# Nanobody variants against a Cypionkella PDZ domain-containing protein

Target, a PDZ domain-containing protein from Cypionkella sp. (possibly one domain of it): MSLTEDQRGVMVMGVTPGSGAARSGLMVGDRIVAVENTQVNRINQLRAIISGAPPDTTVLIELERQGTPFLLALP

Starting nanobody (VHH), numbered sequentially along the chain: QVQLQESGGGLVQPGGSLRLSCAASGSISDLYLTGWYRQPPGKQREWVATIFNKGRIMYADSVKGRFAISRDNAKNTVYLQMNDLKPEDTAVYYCNAAREGESSWGQGTQVTVSS

Predicted starting complex, target first:
């Protein structure tokens, strides 16, 4: 997935078709709020949690889509 | 850099129990996750258990129901309670932790399950 960050945190700019992120329902324009209930404001925080997660497991992502909260499991 | 020190390993008979400890330099509440891995003799390191900062816990299938990960934030220590130990649990056990820009590993503690 392609990400950018600004004053409001981390935004999804692209999702690779056929990826685990795409199948989990992640969309361009989603704002990542937390990973495993840890609030994230920088891309490197998000990447640290995902890369540190054990193999073959899912990571819980809290996001906001047009003001509406969603919870996704990212493989 | 967070420093991690494992302890509590040893020799135990099949069916026995051990509790491993992983003491961290600094607050474990600042870590995104902590976990346990093990390396059996002649094999690659394999994942055992993880606890995320906000409390979600996961286990490898081979230890589920027998092992329990926990933490004590006041002591900056993560524990692995190992019950009903089997010879295949013999390994060097490592704790690890992650935070922004950093992944840390302890030096390991030997667990040997033998008659």
């Amino acid at each position: 997935m392609s990400l950018t960050e600004d004053q409001r945190g981390v935004m999804v700019m692209g999702v690779t078709p056929g990826s685990g992120a795409a199948r989990s329902g992640l969309m361009v324009g989603d704002r990542i709020v937390a990973v495993e209930n840890t609030q994230v404001n920088r891309i490197n925080q998000l990447r640290a949690i995902i890369s540190g997660a054990p193999p073959d497991t899912t990571v819980l992502i809290e996001l906001e889509r047009q003001g509406t909260p969603f919870l996704l499991a990212l493989p | 850099q967070v420093q991690l020190q494992e302890s509590g390993g040893g020799l135990v008979q099949p069916g026995g129990s051990l509790r491993l400890s992983c003491a961290a330099s600094g607050s474990i509440s600042d870590l995104y996750l902590t976990g346990w891995y093990r390396q059996p003799p002649g094999k690659q390191r394999e994942w055992v258990a993880t606890i995320f900062n906000k409390g979600r816990i996961m286990y490898a299938d081979s230890v589920k129901g027998r092992f329990a990960i926990s933490r004590d934030n006041a002591k900056n220590t993560v524990y692995l309670q190992m019950n009903d130990l089997k010879p295949e649990d013999t390994a060097v056990y490592y704790c690890n932790a992650a935070r922004e820009g950093e992944s840390s590993w302890g030096q390991g503690t030997q667990v040997t399950v033998s008659s």

All structures and binding effects below were predicted by a model, and experiments might show otherwise.

## 1. p.Thr50Val + p.Phe52Tyr

This pair of CDR2 mutations made a far poorer predicted binder than the starting design, which remained the current lead. The binder's Thr50 had rested against target Pro54, and its Phe52 against target Glu36 and Ile49. The variant could not be placed reliably on the target. Valine trades threonine's hydroxyl for a methyl and tyrosine adds a hydroxyl to the ring, but their effects could not be separated.

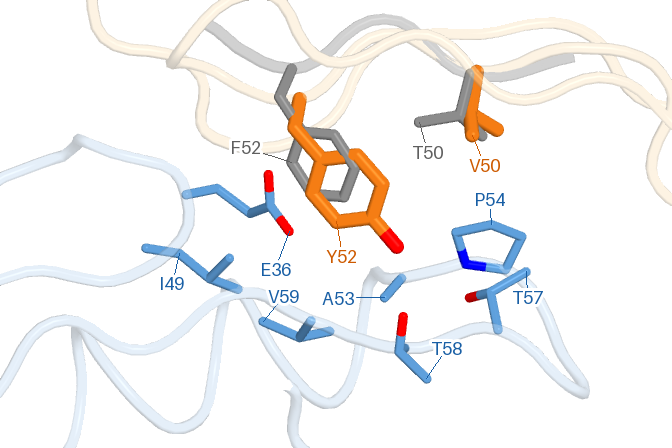
p.Thr50Val + p.Phe52Tyr overlaid on the earlier pose near target Glu36, Ile49 and Pro54, with old side chains gray, new ones orange and target residues blue. Each close-up shows one of several predicted models, with close polar atoms joined by dashes; only those that persist from model to model count as bonds in the text.

## 2. p.Phe52Tyr + p.Lys54Gly

Predicted binding was stronger, and this CDR2 variant became the current lead. Tyr52 kept phenylalanine's contacts with target Glu36 and Ile49. The binder's Lys54 had lain against target Asn37, whereas glycine only grazed the target loop from Glu36 to Thr38. Glycine may have eased the CDR2 turn, though neither mutation could be credited alone. Since tyrosine was tolerated here, Val50 became the likelier cause of the loss in variant 1.

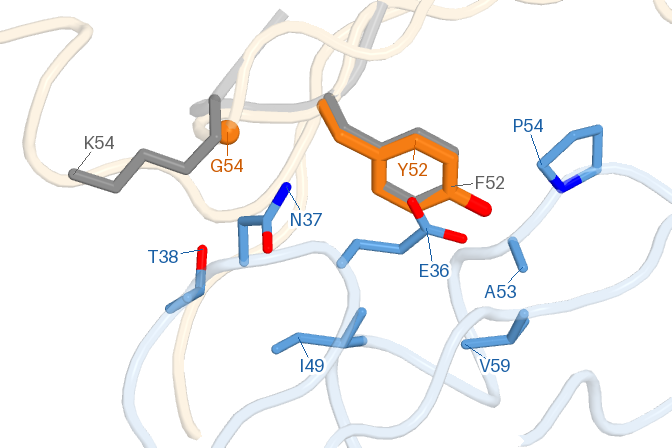
p.Phe52Tyr + p.Lys54Gly beside target Glu36, Asn37, Thr38 and Ile49.

## 3. p.Tyr32Ile

The predicted effect of this CDR1 mutation was strongly negative. In the current lead, Tyr32 lay across target Thr38 and the helix residues Gln45, Ala48 and Ile49, and formed a hydrogen bond with Gln45. Isoleucine gave no dependable model of the complex. It is hydrophobic too, but probably could not replace the reach, flat face and hydroxyl of tyrosine.

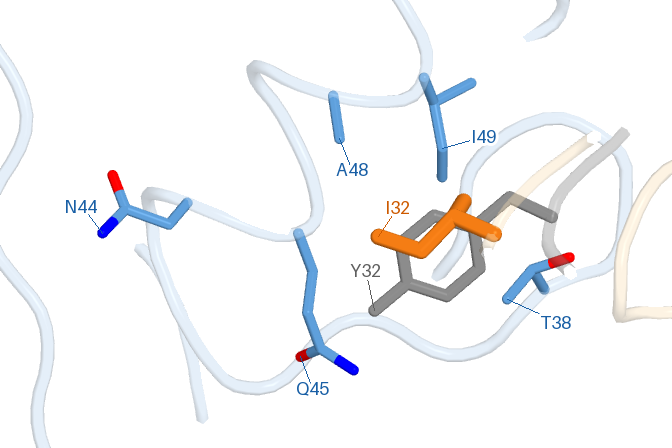
p.Tyr32Ile with target Thr38, Gln45, Ala48 and Ile49.

## 4. p.Tyr32Met + p.Tyr52His

By the model, this variant was much less likely to bind. It replaced both the CDR1 tyrosine on the target helix and the CDR2 tyrosine against target Glu36 and Ile49, and its position on the target became uncertain. Methionine is long but has no ring, while histidine's ring is smaller and more polar. Either change could have loosened the fit.

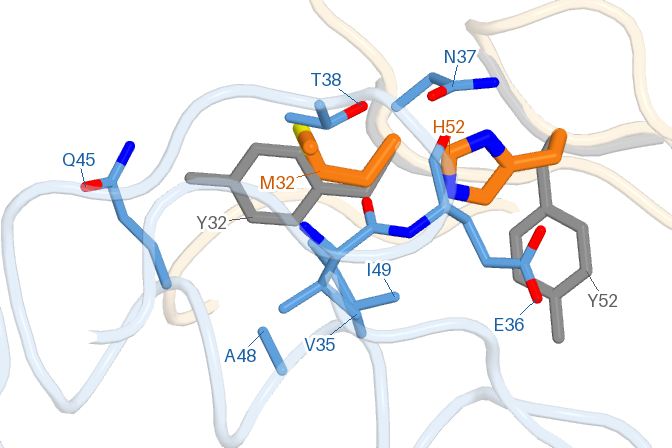
p.Tyr32Met + p.Tyr52His overlaid on the earlier pose near target Glu36, Thr38, Gln45 and Ile49.

## 5. p.Glu100Pro

This CDR3 mutation was predicted to impair binding severely. The binder's Glu100 had formed a salt bridge with target Arg42 and touched Asn44 and Gln45 in the helix. With proline, the model found no convincing arrangement. Proline removes the negative charge and also restricts the backbone, so the lost salt bridge, a distorted loop or both may have been responsible.

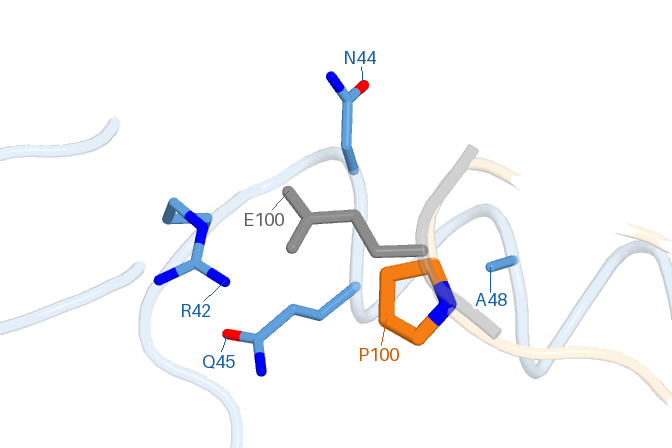
p.Glu100Pro overlaid on the earlier pose near target Arg42, Asn44 and Gln45.

## 6. p.Thr50Leu

Predicted binding was much weaker with this single CDR2 mutation. Thr50 had sat against target Pro54, and the leucine variant could not be docked with any certainty. A proline ring might seem a good partner for leucine, but this position appeared to favor a small polar side chain. Extra bulk alone would not explain the earlier valine result, so threonine's hydroxyl may have mattered too.

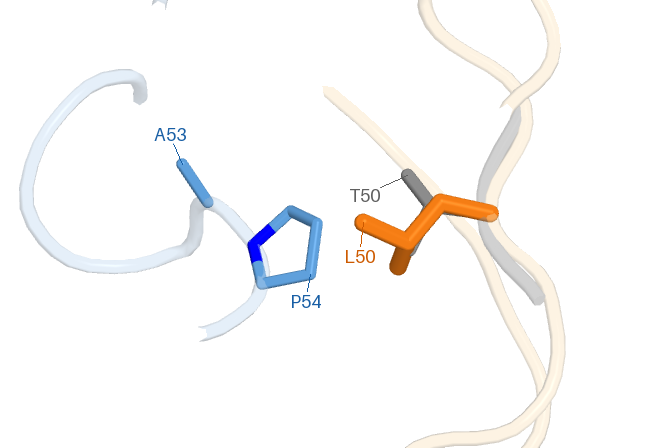
p.Thr50Leu overlaid on the earlier pose beside target Ala53 and Pro54.

## 7. p.Tyr52Arg

The variant was a far poorer predicted binder. The ring of the binder's Tyr52 had met target Glu36 and Ile49, and no reliable complex emerged with arginine. Although arginine could in principle pair with Glu36, the binder's Arg56 already did so. A flexible, charged side chain was probably a poor substitute for a ring beside the nonpolar Ile49.

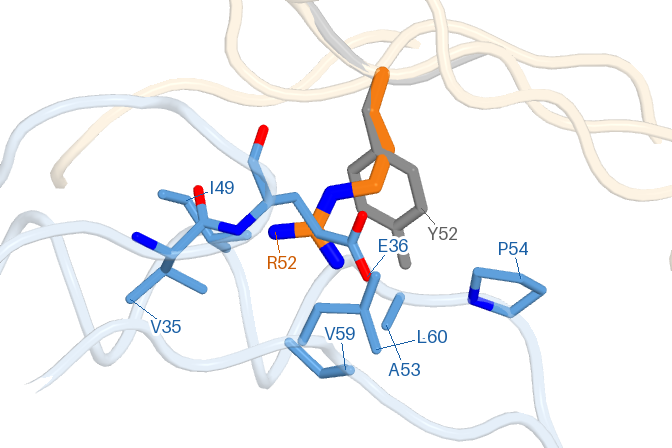
p.Tyr52Arg overlaid on the earlier pose near target Glu36, Ile49 and Pro54.

## 8. p.Ala98Val

This CDR3 mutation was predicted to improve binding, and it was carried forward into the current lead. The binder's Ala98 had only brushed Ala48 and Gly52 of the target helix, whereas valine made firm contact with Gly52. Glycine has no side chain and leaves the helix surface open, so valine's extra methyl groups plausibly filled a shallow gap.

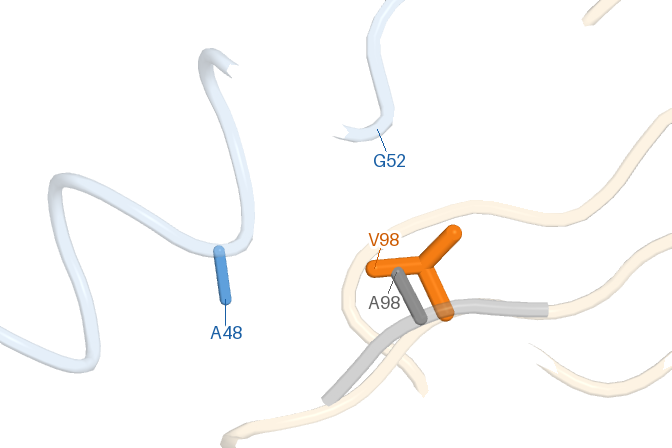
p.Ala98Val facing target Ala48 and Gly52.

## 9. p.Tyr32Gln + p.Gly54Asn

The predicted effect was strongly negative. In the current lead, Tyr32 covered target Thr38, Gln45, Ala48 and Ile49, while Gly54 skimmed the loop around target Asn37. The variant's placement was unresolved. Glutamine can form hydrogen bonds but lacks tyrosine's broad surface, which made it the likelier cause, although a contribution from Asn54 could not be excluded.

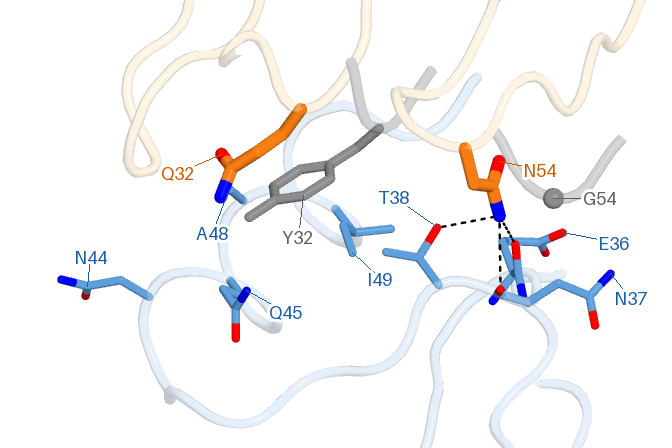
p.Tyr32Gln + p.Gly54Asn with target Asn37, Thr38, Gln45 and Ile49.

## 10. p.Thr50Leu + p.Arg99Glu

The model rated this variant much less likely to bind. The binder's Thr50 had contacted target Pro54, while Arg99 in CDR3 had made only a glancing contact with target Ala48. No trustworthy complex was obtained. Leu50 had caused a large loss by itself in variant 6, so this result showed only that the charge reversal at position 99 did not rescue it.

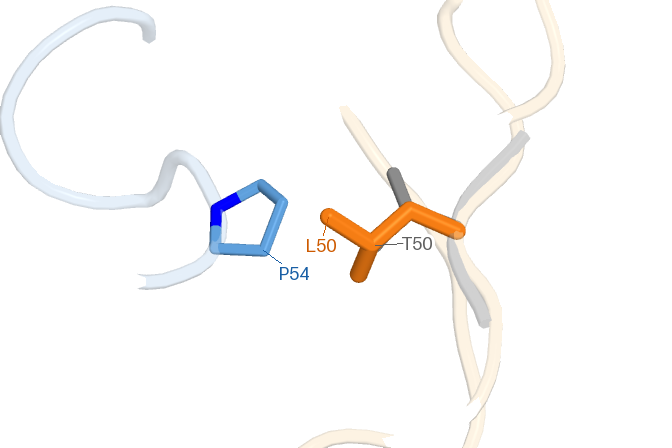
p.Thr50Leu overlaid on the earlier pose beside target Pro54.

## 11. p.Tyr32Arg + p.Thr50Asp

Predicted binding was far weaker. The mutations put charges where the binder's Tyr32 had covered the target helix and its Thr50 had met target Pro54, and the model could not settle on a binding mode. Burying charges against largely nonpolar surfaces is costly, which may have applied at either position.

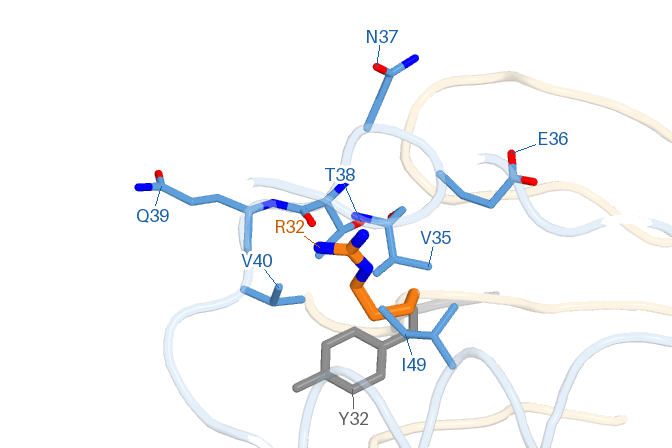
p.Tyr32Arg overlaid on the earlier pose near target Glu36, Thr38 and Ile49.

## 12. p.Asn53Lys + p.Glu102Gly

This variant was a better predicted binder and became the current lead. Lys53 in CDR2 only grazed target Thr38, as asparagine had, and position 102 in CDR3 made no lasting target contact before or after. Elsewhere, the binder's Leu33 shifted from target Gly52 to Ile49, and its Val98 gained contact with target Ala48. The loops may have settled more snugly on the helix, but the mutated residues' own contacts did not explain the gain.

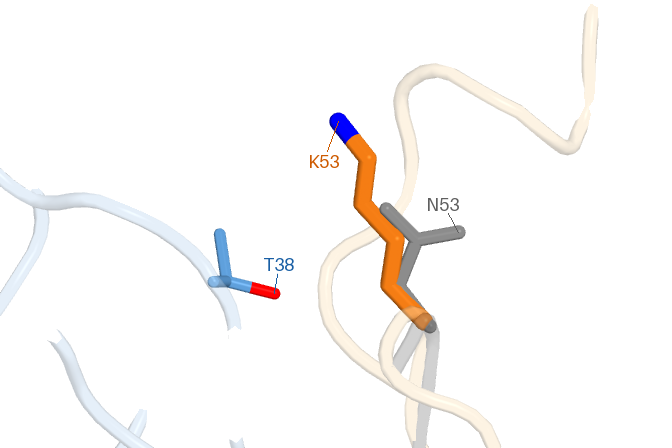
p.Asn53Lys beside target Thr38.

## 13. p.Tyr52Leu + p.Lys53Ala

These CDR2 mutations were predicted to impair binding greatly. Leu52 still touched target Glu36, as Tyr52 did in the current lead, and Ala53 stayed at the fringe of target Thr38. The binder's Leu33 slipped from target Ile49 back to Gly52, while its Met58 and Glu100 gained contacts with target Pro54 and Gln45, respectively. Losing the ring may have altered how the loops sat, but these modest shifts did not account for so large a drop.

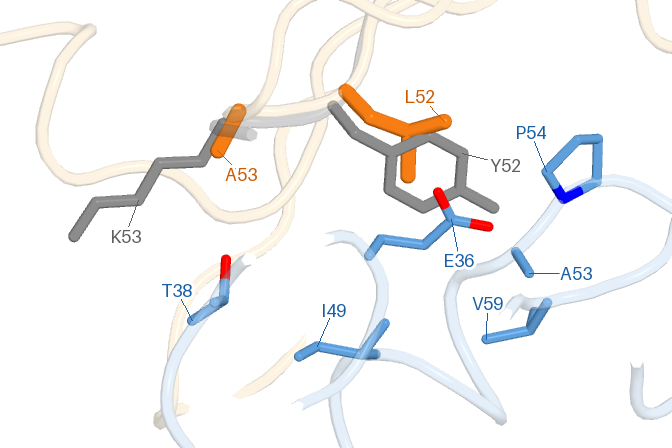
p.Tyr52Leu + p.Lys53Ala with target Glu36, Thr38 and Ile49.

## 14. p.Leu33Arg + p.Arg99Leu

The predicted effect was large and negative. Leu33 in CDR1 had made a hydrophobic contact with target Ile49, and Arg99 in CDR3 had scarcely reached target Ala48. The variant had no well-defined position on the target. A long, charged side chain beside Ile49 seemed the more probable problem, though neither mutation was tested alone.

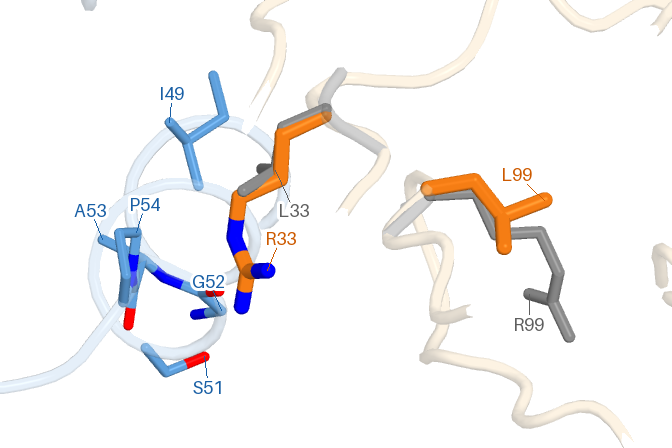
p.Leu33Arg + p.Arg99Leu overlaid on the earlier pose near target Ile49, Gly52 and Pro54.

## 15. p.Leu33His + p.Gly54Leu

The result was a much poorer predicted binder. His33 kept leucine's contact with target Ile49, formed a hydrogen bond to its backbone and also reached target Gly52. Leu54 pressed against target Asn37, which glycine had only skimmed. However, the binder's Tyr32 lost its hydrogen bond to target Gln45, and its Glu100 moved from target Asn44 to Gln45. The new contacts may have come at the expense of the fit along the helix.

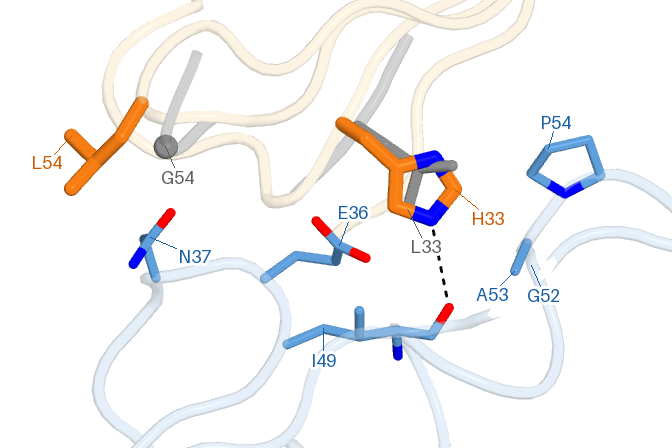
p.Leu33His + p.Gly54Leu with target Asn37, Ile49 and Gly52.

## 16. p.Tyr32Thr

By the model, this CDR1 variant was far less likely to bind. Tyr32 had spanned target Thr38, Gln45, Ala48 and Ile49, and with threonine the complex could not be modelled reliably. Threonine retains a hydroxyl but holds it close to the backbone, probably too far away to bond with Gln45, and it covers much less surface.

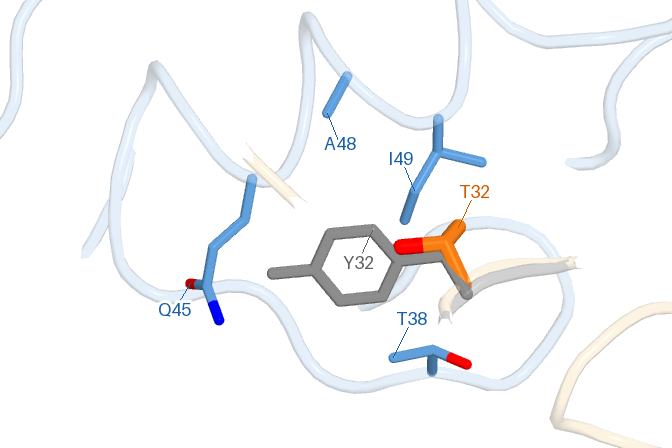
p.Tyr32Thr overlaid on the earlier pose near target Thr38, Gln45, Ala48 and Ile49.

## 17. p.Tyr32Asn

Predicted binding was much weaker. The binder's Tyr32 had both covered the target helix and bonded to Gln45, whereas the short amide left the docking uncertain. Together with the isoleucine and threonine variants, this suggested that neither hydrophobicity nor hydrogen bonding sufficed without the large ring.

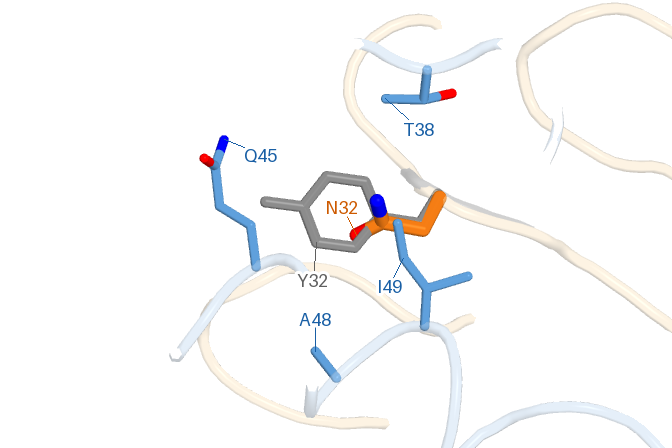
p.Tyr32Asn overlaid on the earlier pose near target Thr38, Gln45, Ala48 and Ile49.

## 18. p.Arg56Gln + p.Met58Thr

This CDR2 pair was predicted to impair binding sharply. The binder's Arg56 had formed a salt bridge with target Glu36, donated a hydrogen bond to the backbone of Thr58 and rested on Leu60. Its Met58 had lain against target Thr57. The variant yielded no credible complex. Neutral glutamine cannot form the salt bridge and threonine has less reach than methionine, so both may have contributed.

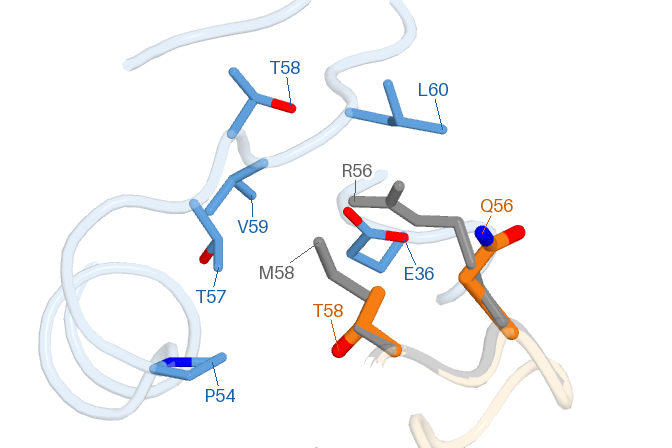
p.Arg56Gln + p.Met58Thr overlaid on the earlier pose near target Glu36, Thr57, Thr58 and Leu60.

## 19. p.Arg56Lys + p.Met58His

The predicted effect was strongly negative, and the current lead was retained. Lys56 preserved the salt bridge with target Glu36 but lost arginine's hydrogen bond to the target Thr58 backbone and its contact with Leu60. His58 still touched target Thr57, while the binder's Tyr32 lost contact with target Thr38. Charge alone seemed insufficient at position 56, where arginine's broad guanidinium group can serve several partners, though histidine may have shared the blame.

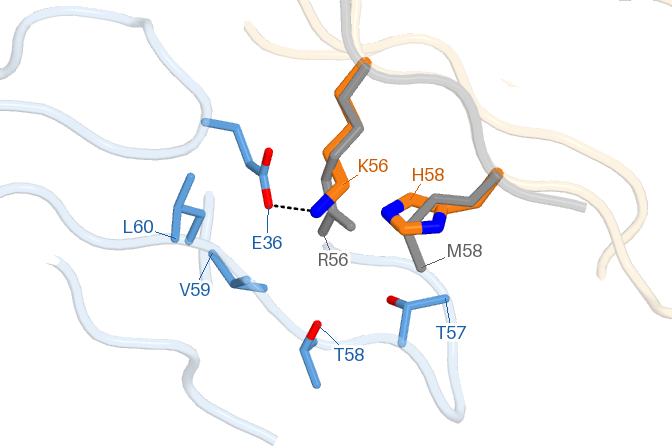
p.Arg56Lys + p.Met58His with target Glu36, Thr57, Thr58 and Leu60.

## The best design and what the target favored

Variant 12 was the best overall, carrying p.Phe52Tyr + p.Asn53Lys + p.Lys54Gly + p.Ala98Val + p.Glu102Gly. It was a far better predicted binder than the starting design, and its interface was modelled with confidence.

Final sequence: QVQLQESGGGLVQPGGSLRLSCAASGSISDLYLTGWYRQPPGKQREWVATIYKGGRIMYADSVKGRFAISRDNAKNTVYLQMNDLKPEDTAVYYCNAVREGGSSWGQGTQVTVSS

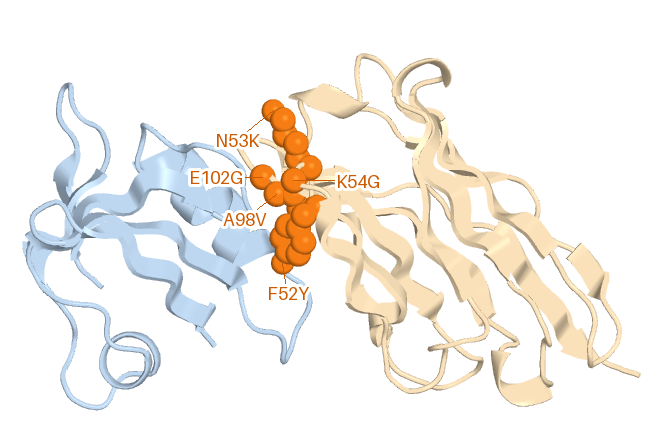
The whole final complex, with the target pale blue, the binder pale orange and side chains that differ from the start as orange spheres.

Along the target helix, the predictions favored tyrosine at binder position 32, covering Gln45, Ala48, Ile49 and nearby Thr38 while bonding to Gln45. Beside it they favored compact hydrophobic side chains: Leu33 against target Ile49, and Val98 against target Ala48 and Gly52. Valine was the only gain traced to a single mutation.

At the target's charged loop residues, the predictions favored binder Glu100 opposite Arg42 and binder Arg56 opposite Glu36, with an aromatic ring at binder position 52 alongside. The target loop from Pro54 to Thr57 was met by the binder's small Thr50, its Met58 and the framework residue Trp47, which was never varied. Lys53, Gly54 and Gly102 in the binder made little or no contact and were favored only as parts of paired changes.

The predictions argued against non-aromatic residues at binder positions 32 and 52, leucine at 50 and proline at 100. Less directly, they disfavored giving up Arg56 or putting charges at 33 and 50. Added contacts were not favored for their own sake, particularly when the existing fit along the helix was disturbed.